The target was a peptidase inhibitor family I36 protein from Streptomyces. Its binding site combined a largely hydrophobic strand near the N terminus with loops and strands further along the chain.

Target sequence: MRMTRTALAGLAAGAAVAATIALPGTASAAPSGCLEEYICFYSGKDYSGDRCIWSQADPDWQKGNIKCSWADDKNVKSVFNNGTGSTFSGVAYYLEKDYKDRVGCTKQGKGGNLAGTYKVRSHRWIDGSCGS

Starting minibinder, 94 residues: MRVRLESGGVFSVEFELDLDPGQSPSERARQIAAALARAARRDWEREQRKRGDKNNSPEQKRQYVRAVARIAARAIAKVLGLPPEEERLMLRLL

The binder's first strand paired with target residues Val17 to Leu23. Its second helix lay against the target's Leu35, Tyr38 and Ile53, while its first helix and the following loop met the region around target Arg51. All structures and outcomes here were computed predictions, not assay results. Each step made one replacement in the best design so far and was compared with it.

## Step 1: A75L

A75L, in the second helix, was predicted to be harmless but brought no gain, so it was not kept. Alanine had grazed target Leu23, whereas leucine reached target Ile21. Binder Leu5 and Glu6 lost contact with target Leu23 and Thr20, respectively, perhaps offsetting the new packing.

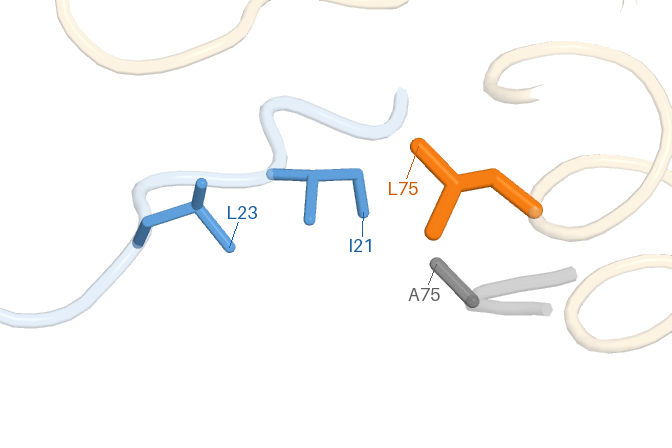
A75L, with the old side chain in gray, the new one in orange, and target Ile21 and Leu23 in blue. In every panel, a dashed line is a polar contact in that particular model; the discussion ignores those that don't recur across predictions.

## Step 2: Y64P

Y64P was predicted to be very harmful and was discarded. The second-helix tyrosine had rested on target Gly33, Leu35 and Ile53, and the variant could not be placed reliably. Proline removed a broad packing surface and may also have distorted the helix.

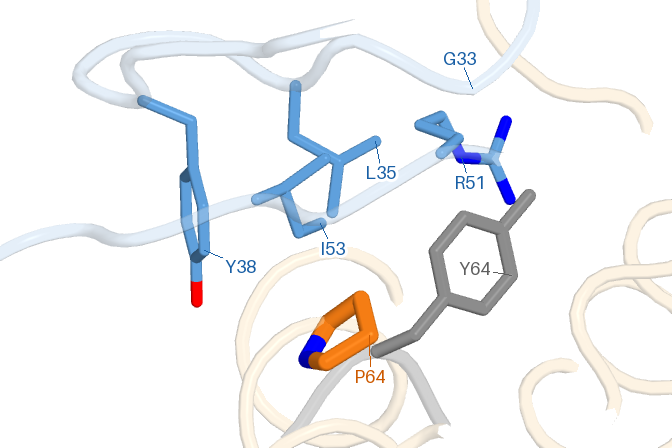
Y64P with target Gly33, Leu35, Tyr38 and Ile53.

## Step 3: R51Y

Predicted to be neutral, R51Y in the first helix was not adopted. Tyrosine preserved the packing against target Tyr42 and Arg51 and removed a positive charge beside the latter. However, hydrogen bonds to the target backbone at Tyr47 and Gly49 disappeared, as did binder Asp53's contacts, so gains and losses may have cancelled.

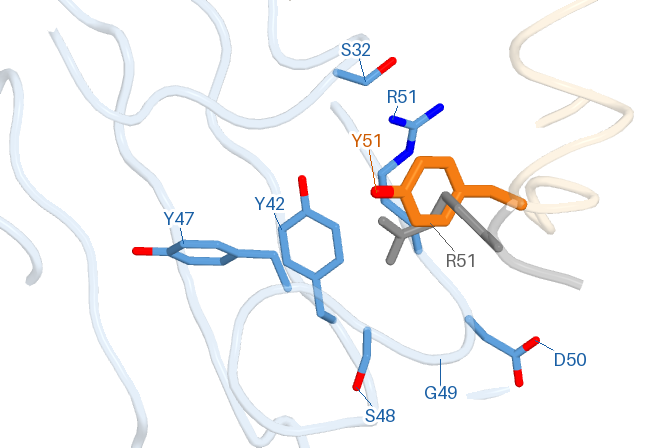
R51Y with target Tyr42, Tyr47, Gly49 and Arg51.

## Step 4: V10D

The second-strand replacement V10D was predicted to be severely harmful and was dropped. Valine had formed a backbone hydrogen bond with target Gly33 and lain against Gly33 to Leu35. Aspartate left the binding arrangement uncertain, probably because a charge is costly to bury against this nonpolar patch.

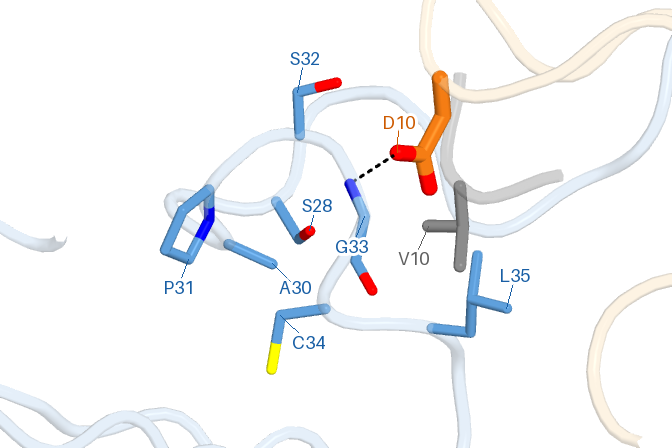
V10D beside the target loop from Ala30 to Leu35.

## Step 5: R2E

R2E, a charge reversal in the first strand, was predicted to be very harmful and was rejected. Arginine had touched target Ala18 while its backbone paired with target Val17 and Ala19. No dependable complex emerged with glutamate, which the earlier contacts, none involving a charged partner, did not explain.

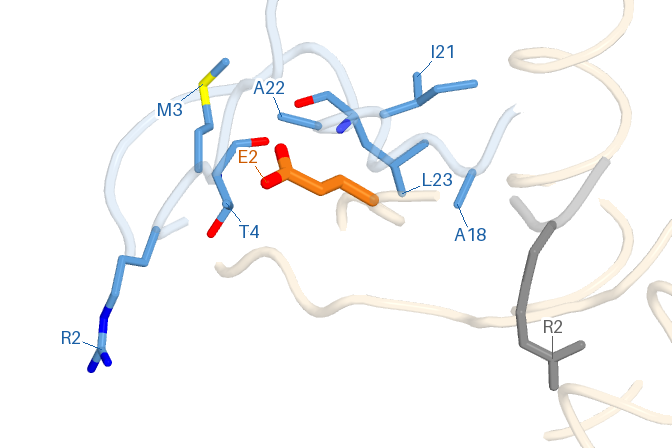
The R2E variant laid onto the earlier design's pose, with target Arg2, Ala18, Ile21 and Leu23.

## Step 6: Y64L

Y64L was predicted to be highly harmful, so tyrosine stayed. Its packing against target Gly33, Leu35 and Ile53 gave way to an ill-defined complex. Because leucine suits helices yet fared badly like proline, loss of the aromatic side chain was the likelier shared cause.

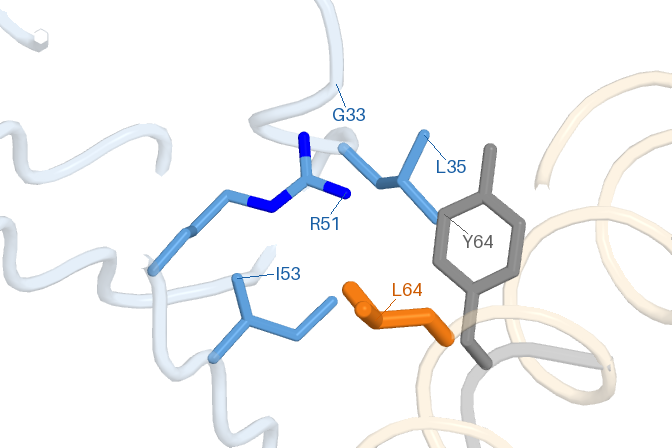
Y64L with target Gly33, Leu35, Arg51 and Ile53.

## Step 7: E59Q

E59Q, early in the second helix, was predicted to be helpful and gave the new best design so far. Glutamate had contacted target Asn65 and Ile66. Glutamine kept only Asn65, while the backbone of binder Asn55 gained a hydrogen bond to target Asp50. The neutral amide may have let the neighboring loop settle, though its own contacts offered no clear explanation.

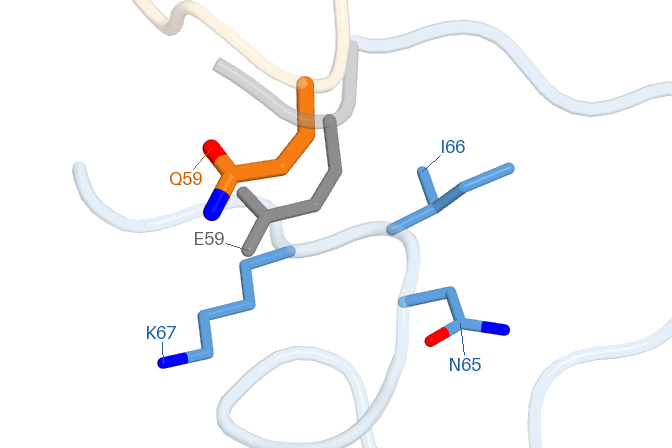
E59Q with target Asn65, Ile66 and Lys67.

## Step 8: I71R

Also predicted to be helpful, I71R was carried forward. The second-helix isoleucine had scarcely reached target Leu23. Arginine hydrogen-bonded to the backbone of target Glu36, and binder Ala75 settled against target Leu23. A long hydrogen-bond donor apparently made better use of this position than a loosely engaged hydrophobic group.

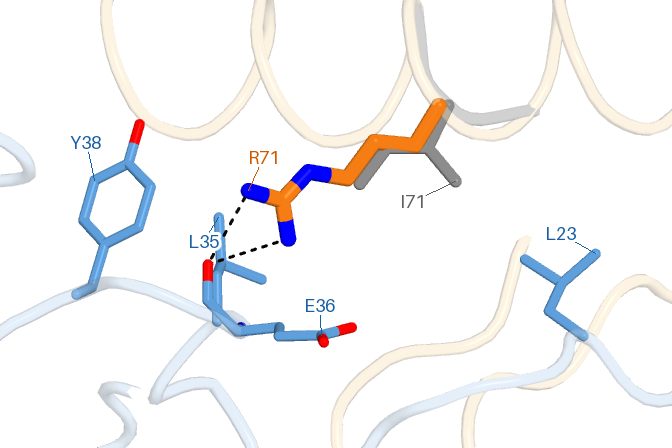
I71R with target Leu23, Leu35, Glu36 and Tyr38.

## Step 9: N56I

N56I, in the loop between the helices, was predicted to be very harmful and was set aside. Neither residue held a lasting target contact. Binder Arg51 and Asp53 lost hydrogen bonds to the target backbone at Gly49 and Arg51, respectively, although binder Arg71 gained a salt bridge with target Glu36. Branched isoleucine may have disfavored a loop shape available to asparagine.

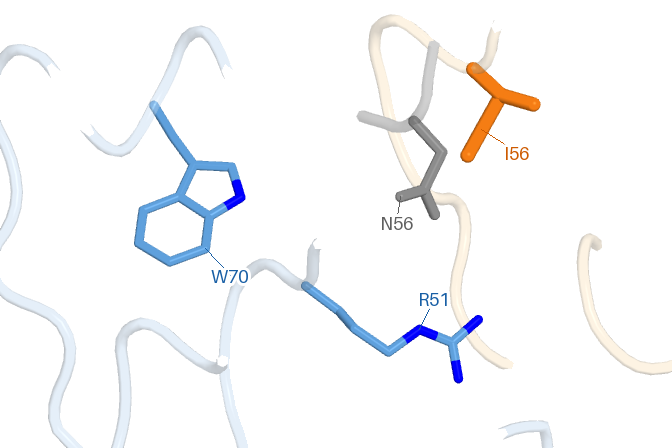
N56I with target Arg51 and Trp70.

## Step 10: E6Y

E6Y was predicted to be strongly harmful and was not retained. The first-strand glutamate had leaned on target Thr20 and paired through its backbone with target Ile21 and Leu23. With tyrosine, the binder had no well-defined placement. Tyrosine generally suits strands, so the cause remained unclear.

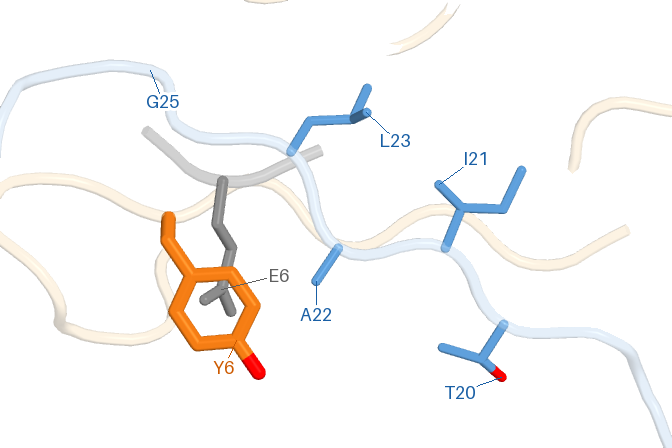
E6Y with target Thr20 to Leu23.

## Step 11: G9P

Predicted to be very harmful, G9P was abandoned. Glycine, in the loop between the first two strands, had brushed target Ser32, and proline only skimmed that residue and target Ala30. Farther away, binder Arg51, Asp53 and Lys54 lost contacts with target Gly49 or Asp50, suggesting that a stiffer turn altered how the binder sat.

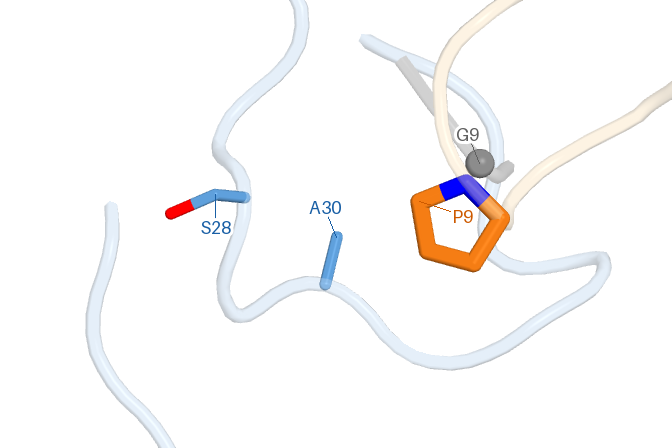
G9P with target Ser28 and Ala30.

## Step 12: D53L

The loop replacement D53L was predicted to be harmful and was left out. Aspartate had touched target Gly49 and Asp50 and hydrogen-bonded to the backbone of target Arg51. Leucine retained only the packing against Asp50, and binder Arg51 lost its backbone pairing with target Gly49. Hydrophobic bulk seemed to cost more than any relief of charge repulsion returned.

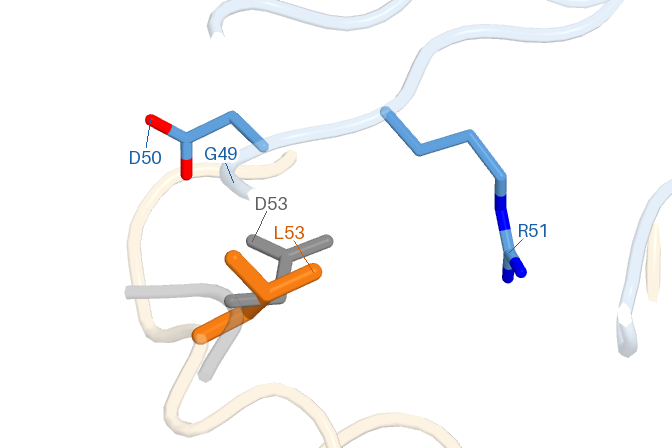
D53L with target Gly49, Asp50 and Arg51.

## Step 13: S57D

S57D, in the same loop, was predicted to be helpful and joined E59Q and I71R in the best design so far. Serine had made only glancing contact with target Lys67. Aspartate fitted against target Lys67, Cys68 and Ser69, hydrogen-bonding to both the backbone and side chain of Ser69. Its carboxylate, a good acceptor, probably anchored the loop and outweighed contacts lost at target Gly49 and Asp50.

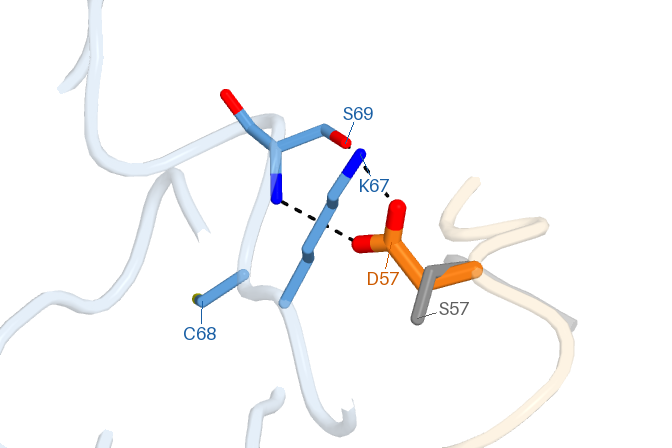
S57D with target Lys67, Cys68 and Ser69.

## Step 14: D53G

D53G was predicted to be harmless, though no improvement, and aspartate remained. Glycine gave up the hydrogen bond to target Arg51 and hardly met target Gly49 and Asp50, but binder Arg51 and Asn55 regained backbone hydrogen bonds to those two residues. Aspartate thus appeared dispensable, implying that leucine's bulk or hydrophobicity had caused the earlier harm.

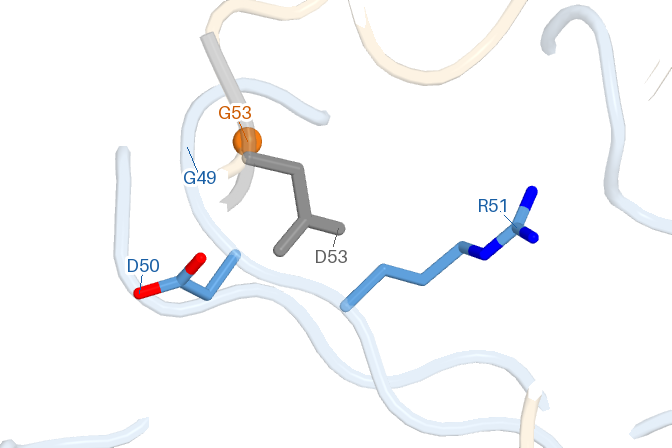
D53G with target Gly49, Asp50 and Arg51.

## Step 15: Q60L

In the second helix, Q60L was predicted to be very harmful and was rejected. Glutamine had sat against target Cys52 and hydrogen-bonded to the target backbone at Ile53 and Lys67. Leucine merely touched target Ile66, and binder Asp57 lost its bond to the backbone of target Ser69. The exposed target backbone here probably needed a polar partner.

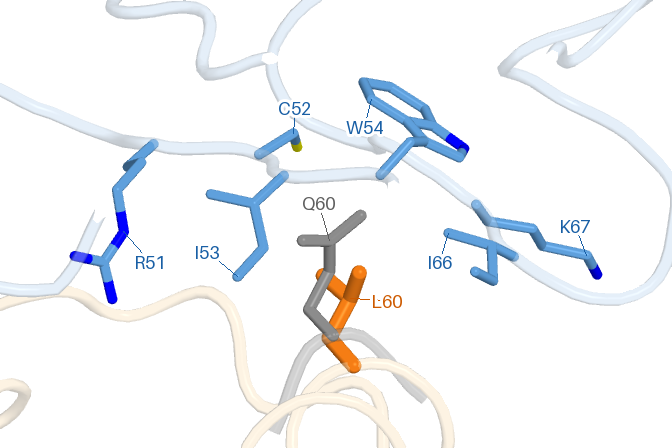
Q60L with target Cys52, Ile53, Ile66 and Lys67.

## Step 16: F11I

F11I was predicted to be harmful, so phenylalanine stayed in the second strand. Its ring had bridged target Leu23 and Leu35, whereas isoleucine made no consistent contact. The binder shifted, and its Arg2 and Arg4 lost backbone bonds to target Val17 and Ala19, suggesting that the ring helped hold the paired strands in place.

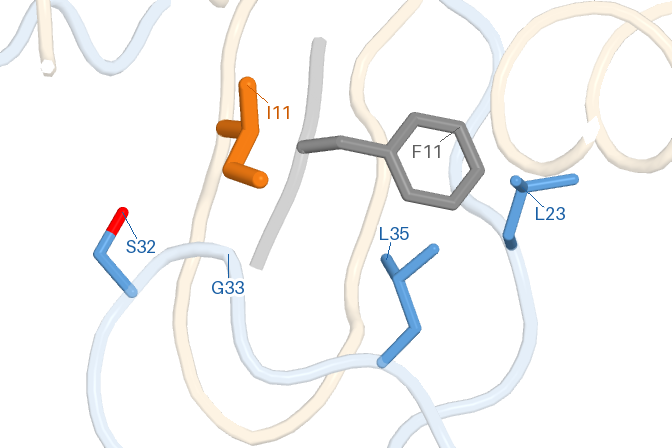
F11I with target Leu23, Ser32, Gly33 and Leu35.

## Step 17: A67V

Predicted to be harmful, A67V was not kept. The second-helix alanine had contacted target Tyr38, and valine added target Leu35. Despite new hydrogen bonds elsewhere, binder Glu47 lost its salt bridge with target Arg51, and binder Val10 and Asn55 lost packing against target Gly33 and Trp70. The larger side chain may have nudged the helix out of position.

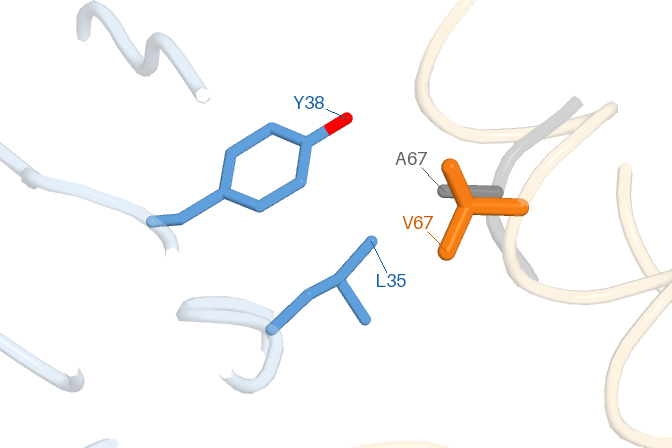
A67V with target Leu35 and Tyr38.

## The resulting design

The best design overall carried E59Q, I71R and S57D. It was predicted to be far better than the start, with a confidently modelled interface.

Final sequence: MRVRLESGGVFSVEFELDLDPGQSPSERARQIAAALARAARRDWEREQRKRGDKNNDPQQKRQYVRAVARRAARAIAKVLGLPPEEERLMLRLL

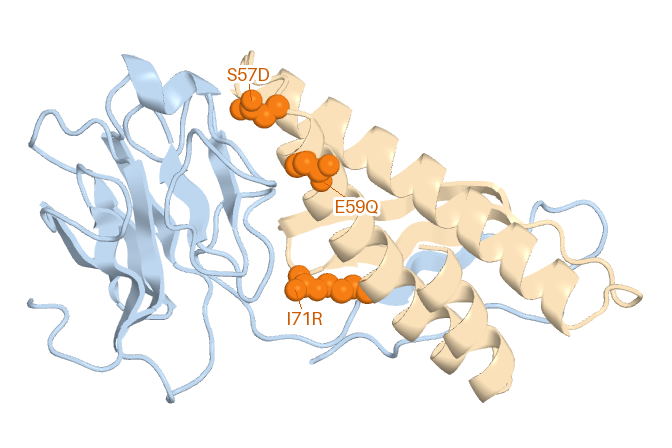
The final complex, with the target in pale blue, the binder in pale orange and side chains differing from the start as orange spheres.

The predictions favored a binder whose first strand paired with target Val17 to Leu23, supported by nonpolar packing around target Leu23, Leu35 and Ile53. On the binder, this meant hydrophobic Val10, aromatic Phe11 and Tyr64, and small Ala67. Around that center they favored polar binder residues: neutral Gln59 beside target Asn65, an Asp57 carboxylate at target Ser69, a Gln60 amide for the target backbone at Ile53 and Lys67, and a long Arg71 reaching the backbone of target Glu36.

Binder positions 51 and 75 tolerated tyrosine and leucine, respectively, and position 53 tolerated glycine. The predictions disfavored negative charge at binder positions 2 and 10, tyrosine at 6, proline at 9, loss of the ring at 11 or 64, added bulk at 67, and hydrophobic side chains in place of the polar ones at 53, 56 and 60.